The starting design is a 69-residue minibinder, two helices and a final strand, set against mammalian T cell receptor beta variable 27.

Target: MGPQLLGYVVLCLLGAGPLEAQVTQNPRYLITVTGKKLTVTCSQNMNHEYMSWYRQDPGLGLRQIYYSMNVEVTDKGDVPEGYKVSRKEKRNFPLILESPSPNQTSLYFCASSL

Starting design: SSEEEEEEKEEIIKDIQYVVNRLRELEEEKRKNGKLSEEEEEEYEELQEYLMYLLEQAKKLGLVVIIQQ

Backbone model:
Amino acid sequence: MGPQLLGYVVLCLLGAGPLEAQVTQNPRYLITVTGKKLTVTCSQNMNHEYMSWYRQDPGLGLRQIYYSMNVEVTDKGDVPEGYKVSRKEKRNFPLILESPSPNQTSLYFCASSL
Amino acid sequence: SSEEEEEEKEEIIKDIQYVVNRLRELEEEKRKNGKLSEEEEEEYEELQEYLMYLLEQAKKLGLVVIIQQ
Repeated sequence: MGPQLLGYVVLCLLGAGPLEAQVTQNPRYLITVTGKKLTVTCSQNMNHEYMSWYRQDPGLGLRQIYYSMNVEVTDKGDVPEGYKVSRKEKRNFPLILESPSPNQTSLYFCASSL
Repeated sequence: SSEEEEEEKEEIIKDIQYVVNRLRELEEEKRKNGKLSEEEEEEYEELQEYLMYLLEQAKKLGLVVIIQQ
């Protein structure tokens, strides 16, 4: 599954999730300029404990930025530099770009699972 | 040259918006009909490749484009 369909791929594509999995999407794409803080939201109503953010770039495949094994717990993934996350609510796992830079131009995926 | 760069940025953003919107239309059509035609599948693949190219060009011009899938 190469670069995925924009705007509807926020549906948890990491494996066969739960029987009735849904990820509530915010705006499916965001365009900004360098330096303007940006928060990308991700919500799920499936009561999943695990949430993760990924980016996909040509020739590099899918790389994990941050993940969260449960509310109030977050850990760095493969490429966390320049990003922050928070998991203050079980449903929400925002990805925060405090000072976006051009190397953060990418396709982003948010996924959840049990 | 600065004016030329700003025009290039505007064109890339416009093309990205078009490609993203068209990809969304094809995704919706697939969801409704269960599949795309062979021609639409080819268009979808070509647009995905073109989007990756546009993102690389945007990056070179100093733009930050976040596409959440």

Structures and binding outcomes here are all computed, with no experimental backing.

The binder's strand, Val64 to Gln68, pairs backbone to backbone with target Arg28, Leu30 and Thr32 on one side and Ser106 and Tyr108 on the other. Its second helix rests Met52, Leu55 and Lys59 on a target patch around Thr105 and Leu107. Each trial makes replacements in the template, the best binder so far.

## Trial 1

Asparagine 21 goes to leucine and leucine 55 to lysine. Asn21 has no lasting contact, while Leu55 rests on target Thr105 and Leu107. The predicted grip is far looser than before, and the variant cannot be placed reliably. A charge on that largely nonpolar patch is a plausible cause.

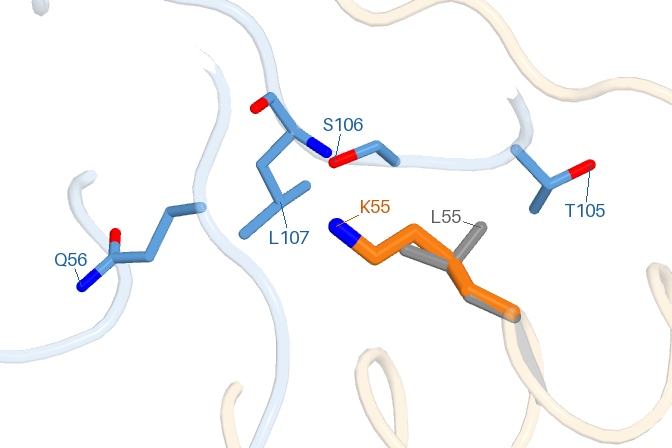
Leucine 55 to lysine near target Thr105 and Leu107, with the old side chain gray, the new orange and target residues blue. Each close-up shows one of several predicted models, with close polar atoms joined by dashes; some don't hold up in repeat predictions, and the text doesn't count them.

## Trial 2

Asparagine 21 goes to leucine and leucine 23 to aspartate; neither original holds the target. Predicted affinity is roughly maintained. The binder moves, but both positions stay clear of the interface. Leu21 seems tolerated, pointing to Lys55 as the earlier problem.

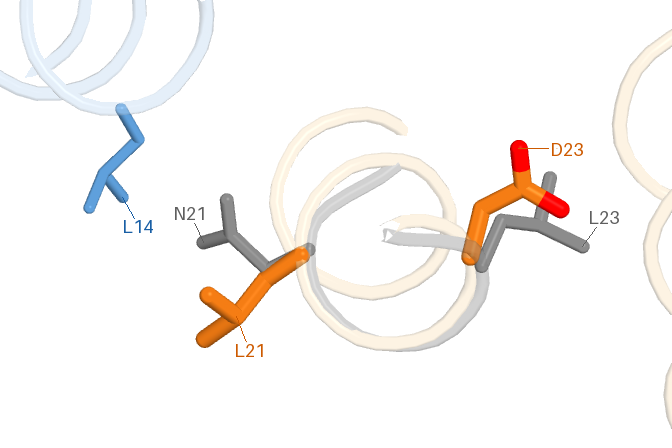
Leucine 23 to aspartate and asparagine 21 to leucine, with target Leu14.

## Trial 3

Leucine 63 goes to phenylalanine and valine 65 to serine. Both originals make backbone hydrogen bonds to target Thr105, and Val65 also meets Ile31 and pairs with Ser106. The variant is predicted to bind far less strongly, with no dependable placement. Serine favors strands less than valine does, though phenylalanine's bulk could also matter.

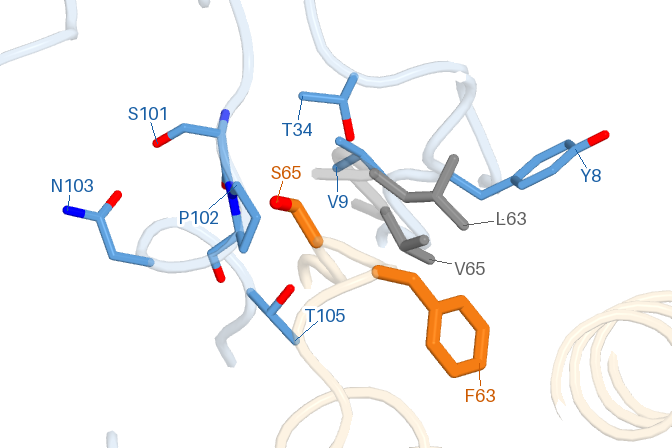
Valine 65 to serine and leucine 63 to phenylalanine, near target Pro102 and Thr105.

## Trial 4

Arginine 24 goes to lysine and methionine 52 to aspartate. Arg24 lies against the like-charged target Arg28; Met52 touches target Asp57, Pro58 and Leu107. Modelled binding is about preserved. The binder resettles, Lys24 leaves the interface and Asp52 keeps only Pro58. Relieved repulsion may offset the lost packing.

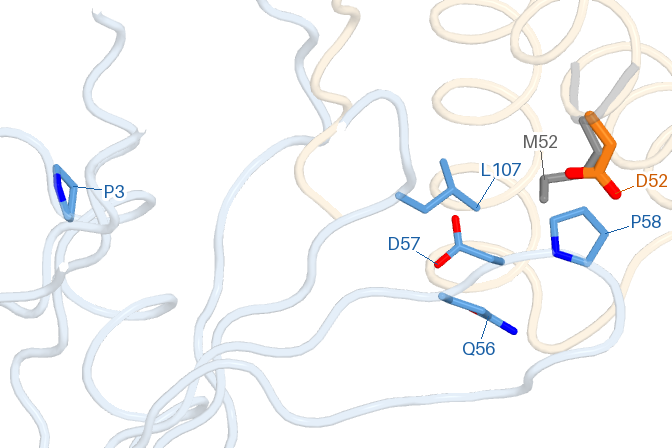
Methionine 52 to aspartate, near target Asp57, Pro58 and Leu107.

## Trial 5

Valine 65 goes to serine and isoleucine 66 to leucine. Val65 pairs with target Ser106; Ile66 pairs with target Leu30 and reaches Leu38 and Tyr108. The computed grip is much looser, and the binder's position becomes uncertain. Both replacements remove branching at the beta carbon, which probably helps keep the strand extended.

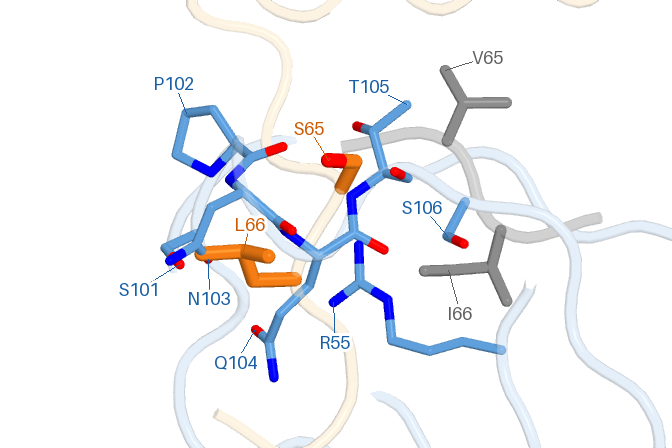
Isoleucine 66 to leucine and valine 65 to serine, near target Thr105 and Ser106.

## Trial 6

Glycine 62 goes to valine and valine 65 to methionine. Gly62 hydrogen-bonds through its backbone to target Thr34, and Val65 sits against target Ile31. Predicted affinity drops sharply, leaving no trustworthy arrangement. Valine may strain the loop, or methionine may suit the strand poorly.

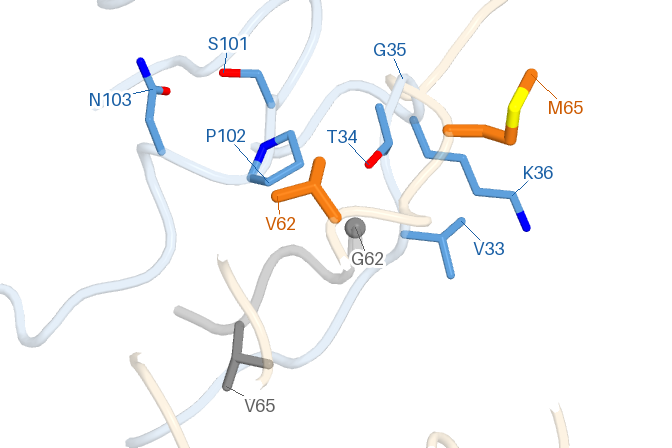
Valine 65 to methionine and glycine 62 to valine, near target Thr34 and Pro102.

## Trial 7

Lysine 59 goes to arginine and glutamine 68 to lysine. Lys59 touches target Pro102, Asn103 and Thr105, near the like-charged Arg55. Gln68 touches target Val40 and Trp53 and hydrogen-bonds to the backbones of Thr41 and Arg28. The variant is predicted to bind more strongly and becomes the template, carrying both replacements.

Both new residues keep the old packing, although Lys68 stops pairing with Arg28. As the binder shifts, its Ile13, Met52 and Leu63 gain target Val10, Gln56 and Tyr8 respectively, while Gly62 loses its bond to Thr34. The new seating may explain the gain, but neither replacement can be credited alone.

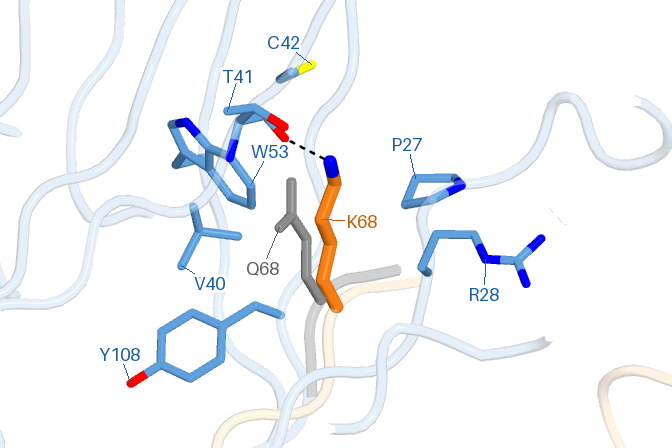
Glutamine 68 to lysine, near target Val40, Thr41 and Trp53.

## Trial 8

Arginine 24 goes to aspartate and glycine 62 to serine. Arg24 grazes target Leu14, Gly15 and Arg28; Gly62 grazes target Thr34 and Pro102. Modelled binding is diminished. Asp24 forms a salt bridge with Arg28 and Ser62 keeps the faint contacts, but binder Ile13, Met52 and Val64 each lose some packing. An exposed salt bridge may be too weak to compensate.

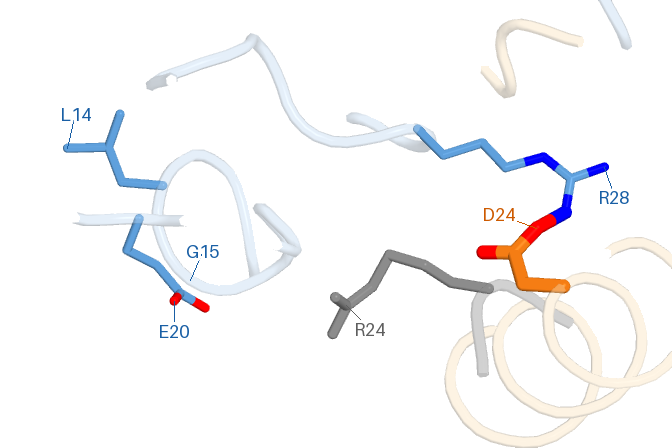
Arginine 24 to aspartate, near target Arg28.

## Trial 9

Arginine 31 goes to serine and isoleucine 67 to phenylalanine. Arg31 is off the interface, whereas Ile67 touches target Tyr29 and Leu107 and pairs with Leu30, Ser106 and Tyr108. The predicted grip is far looser, with no credible docking. An aromatic ring may be too large between the paired strands.

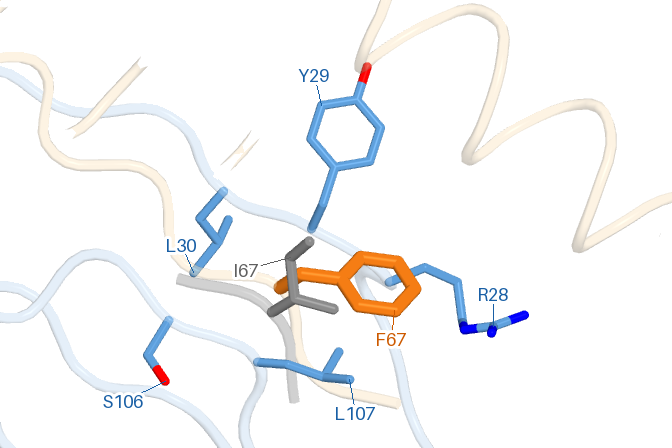
Isoleucine 67 to phenylalanine, near target Tyr29 and Leu107.

## Trial 10

Leucine 55 goes to phenylalanine and valine 64 to glycine. Leu55 covers target Thr105 to Leu107; Val64 nestles among target Thr32, Thr34 and Pro100 to Pro102. Computed affinity decreases greatly, and no reliable complex emerges. Glycine would empty that niche and loosen the strand, while phenylalanine might crowd the helix's contact.

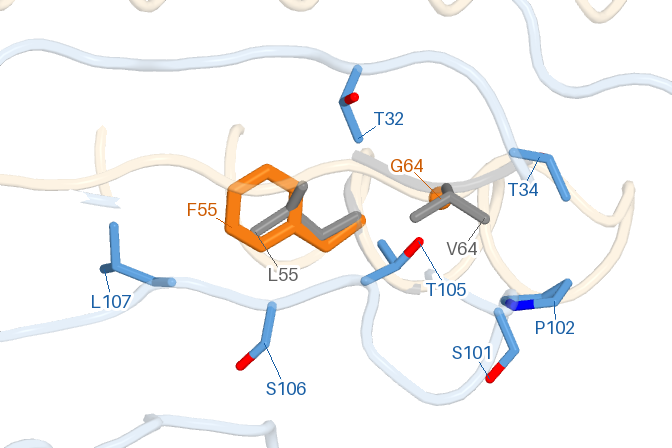
Valine 64 to glycine and leucine 55 to phenylalanine, near target Pro102 and Leu107.

## Trial 11

Valine 64 goes to threonine and isoleucine 66 to methionine. Val64 occupies the niche by target Pro102, and Ile66 touches target Leu38 and Tyr108. The variant is expected to bind far less strongly and cannot be positioned with confidence. Threonine keeps the shape but adds polarity, and methionine stays nonpolar but changes shape, so either property may matter.

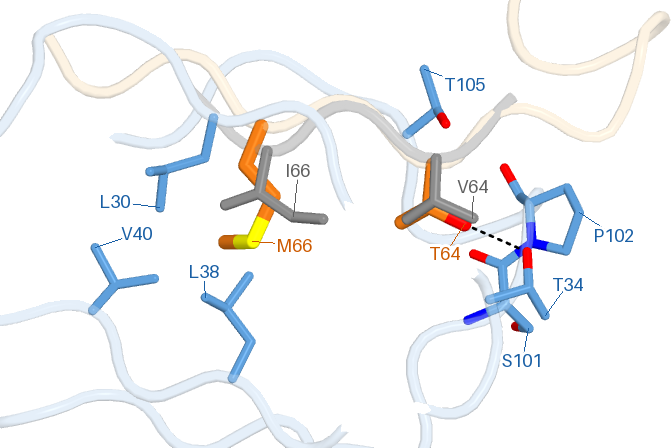
Valine 64 to threonine and isoleucine 66 to methionine, near target Leu38 and Pro102.

## Trial 12

Glutamine 17 goes to isoleucine and lysine 68 to glycine. Gln17 touches target Val10; Lys68 reaches target Val40, Trp53 and Thr41. Predicted binding is diminished. The binder repositions, Ile17 meets target Tyr29, and Gly68 only pairs with target Arg28. Losing the long side chain probably costs, as may the contacts that binder Ile13 and Leu63 give up.

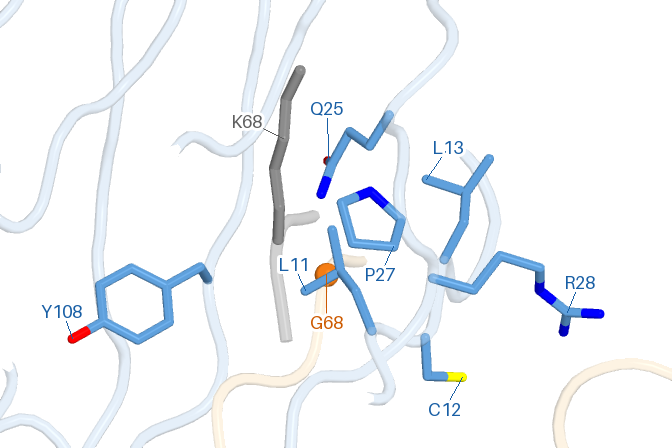
Lysine 68 to glycine, near target Arg28 and Tyr108.

## Trial 13

Leucine 23 goes to methionine and alanine 58 to lysine. The originals only brush target Tyr29 and Thr105 respectively. The modelled grip is much looser, and the placement is unreliable. Such faint contacts explain little, though lysine may not fit where alanine does.

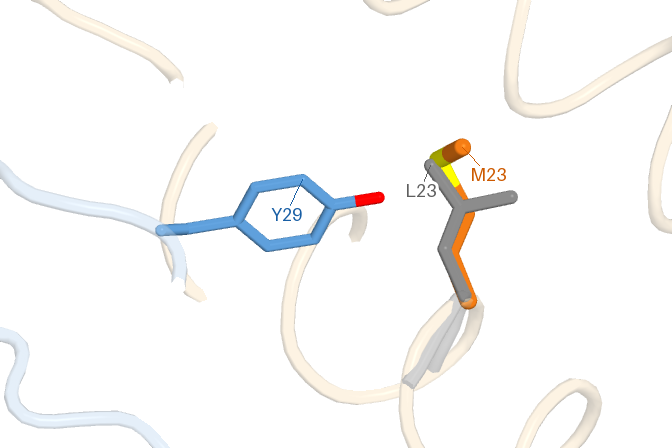
Leucine 23 to methionine, near target Tyr29.

## Trial 14

Glutamate 6 goes to threonine and lysine 68 to glutamate. Glu6 skims target Gln4, while Lys68 lies on target Val40 and Trp53 and bonds to Thr41. Predicted affinity falls steeply. Thr6 makes no lasting contact, and Glu68 trades the old partners for target Gln25 and Arg28. A carboxylate likely suits the nonpolar pocket poorly, and cannot donate a hydrogen bond to Thr41's backbone.

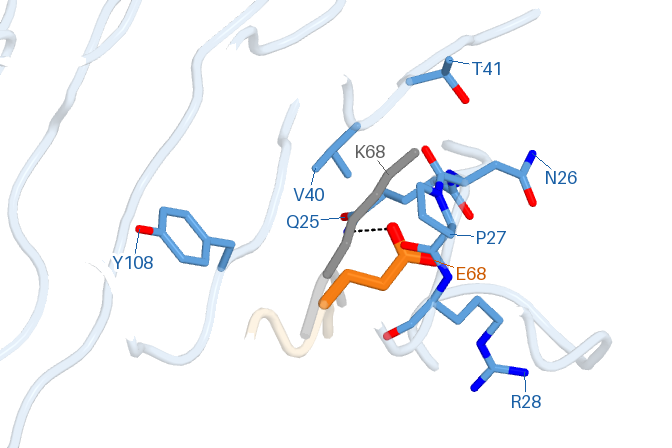
Lysine 68 to glutamate, near target Gln25, Arg28 and Val40.

## Trial 15

Glutamine 17 goes to leucine and leucine 63 to lysine. Gln17 touches target Val10; Leu63 rests on target Gly7 and Tyr8 and bonds to Thr105. The variant is predicted to bind far less strongly. Leu17 finds target Ile31, while Lys63 keeps only the backbone bond, and binder Ile13 leaves Val10. Swapping nonpolar packing for a charge at 63 may be responsible.

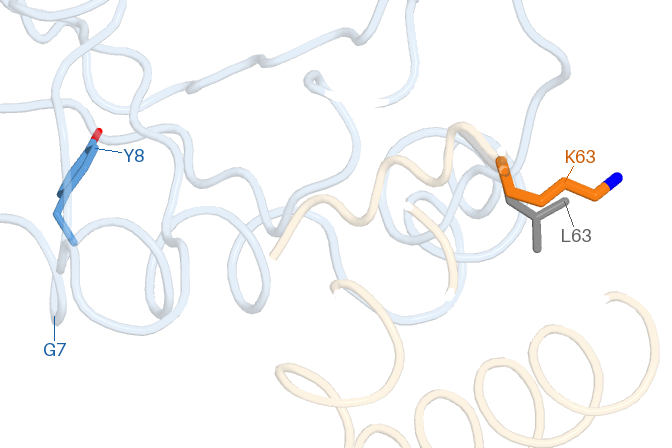
Leucine 63 to lysine, near target Gly7 and Tyr8.

## Trial 16

Isoleucine 67 goes to valine and lysine 68 to glutamine, its starting identity. Ile67 touches target Tyr29 and Leu107; Lys68 touches target Val40, Trp53 and Thr41. Modelled binding is enhanced, and both replacements enter the template. The new residues keep the same partners, while binder Ile13 and Leu63 lose packing, so the contacts do not explain the gain. A smaller branched residue or one less charge may fit more comfortably.

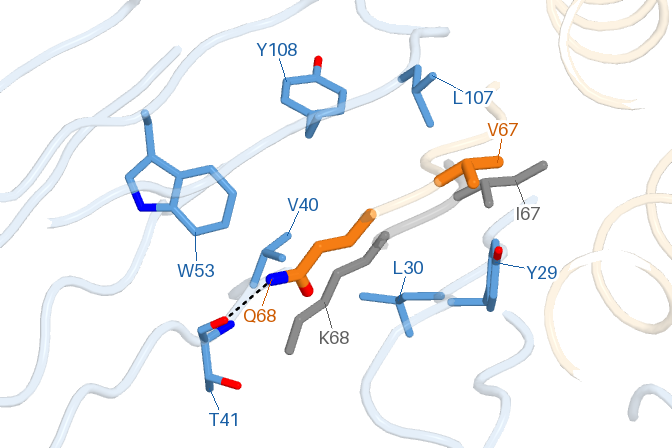
Lysine 68 to glutamine and isoleucine 67 to valine, near target Trp53 and Leu107.

## Trial 17

Glutamate 56 goes to lysine and arginine 59 to histidine. Glu56 grazes target Pro58. Arg59 touches target Asn103 and Thr105, hydrogen-bonds to the latter's backbone and, though near Arg55, forms a salt bridge with Asp57. The predicted grip is looser than before. Lys56 loses touch, and His59 lies on target Pro102, Asn103 and Thr105 without either polar link, probably because it is shorter and mostly neutral.

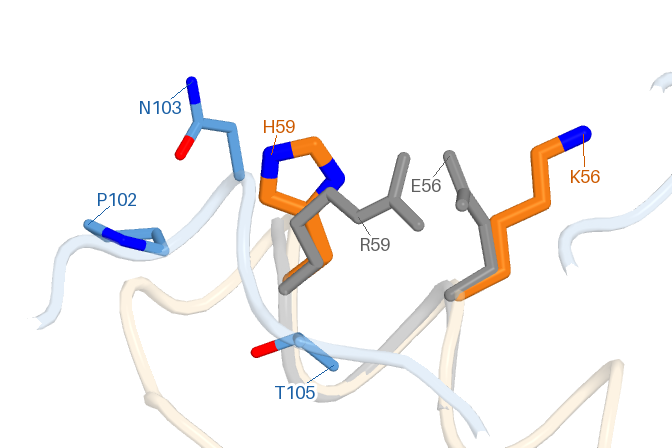
Arginine 59 to histidine and glutamate 56 to lysine, near target Asn103 and Thr105.

## Trial 18

Glutamine 17 goes to leucine and glutamine 48 to methionine. Gln17 touches target Val10, and Gln48 has no stable partner. Predicted affinity increases, and both replacements are kept. Leu17 rests on target Tyr29, and Met48 lightly meets target Leu14 and Leu107. The binder reseats: its Val20 and Val67 leave Tyr29, Ile66 pairs with target Cys12, and Gln68 gains target Leu13. Added nonpolar surface may favor this arrangement. Leu17 also appeared in trial 15, so it guarantees nothing alone.

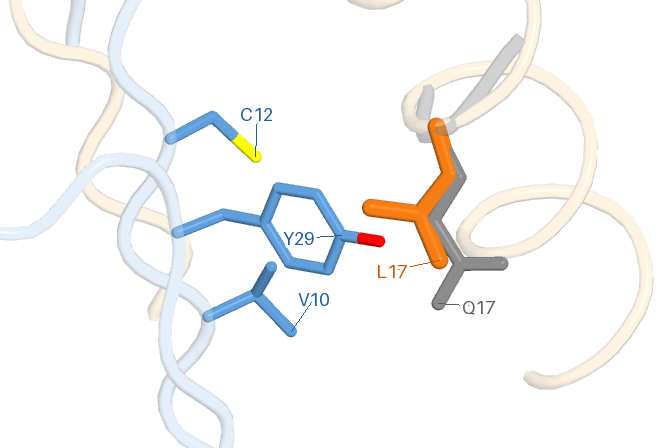
Glutamine 17 to leucine, near target Val10, Cys12 and Tyr29.

## What the predictions favor

The design from trial 18 is the best overall, with a confidently modelled interface and predicted binding far better than the start's. It carries Leu17, Met48, Arg59 and Val67.

Final design: SSEEEEEEKEEIIKDILYVVNRLRELEEEKRKNGKLSEEEEEEYEELMEYLMYLLEQARKLGLVVIVQQ

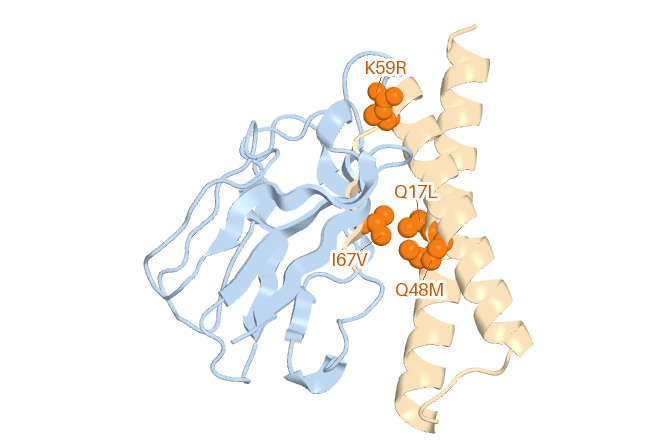
The final complex, target pale blue and binder pale orange, with side chains that differ from the start as orange spheres.

The predictions favor a binder strand paired on both edges. Target Ser106 and Tyr108 hold one edge in both the starting and final designs, while the other edge moves from the stretch around Leu30 to Val10, Cys12 and Leu14. Binder positions 64 to 67 appear to need nonpolar, beta-branched side chains: valine at 64 and 65, isoleucine at 66, and valine or isoleucine at 67. Position 68 suits a long hydrogen-bond donor, glutamine or lysine, that can reach target Val40, Trp53 and Thr41.

On the binder's helices, the predictions favor leucine at 55 over target Thr105 and Leu107, a long basic residue at 59, and, together, nonpolar residues at 17 and 48. Positions 21 and 52 look more forgiving.

Replacements came in pairs, so individual blame remains an inference. Still, the predictions argue against polar, flexible or aromatic residues at binder positions 64 to 67, glycine or glutamate at 68, lysine at 55, 58 or 63, and replacing Gly62.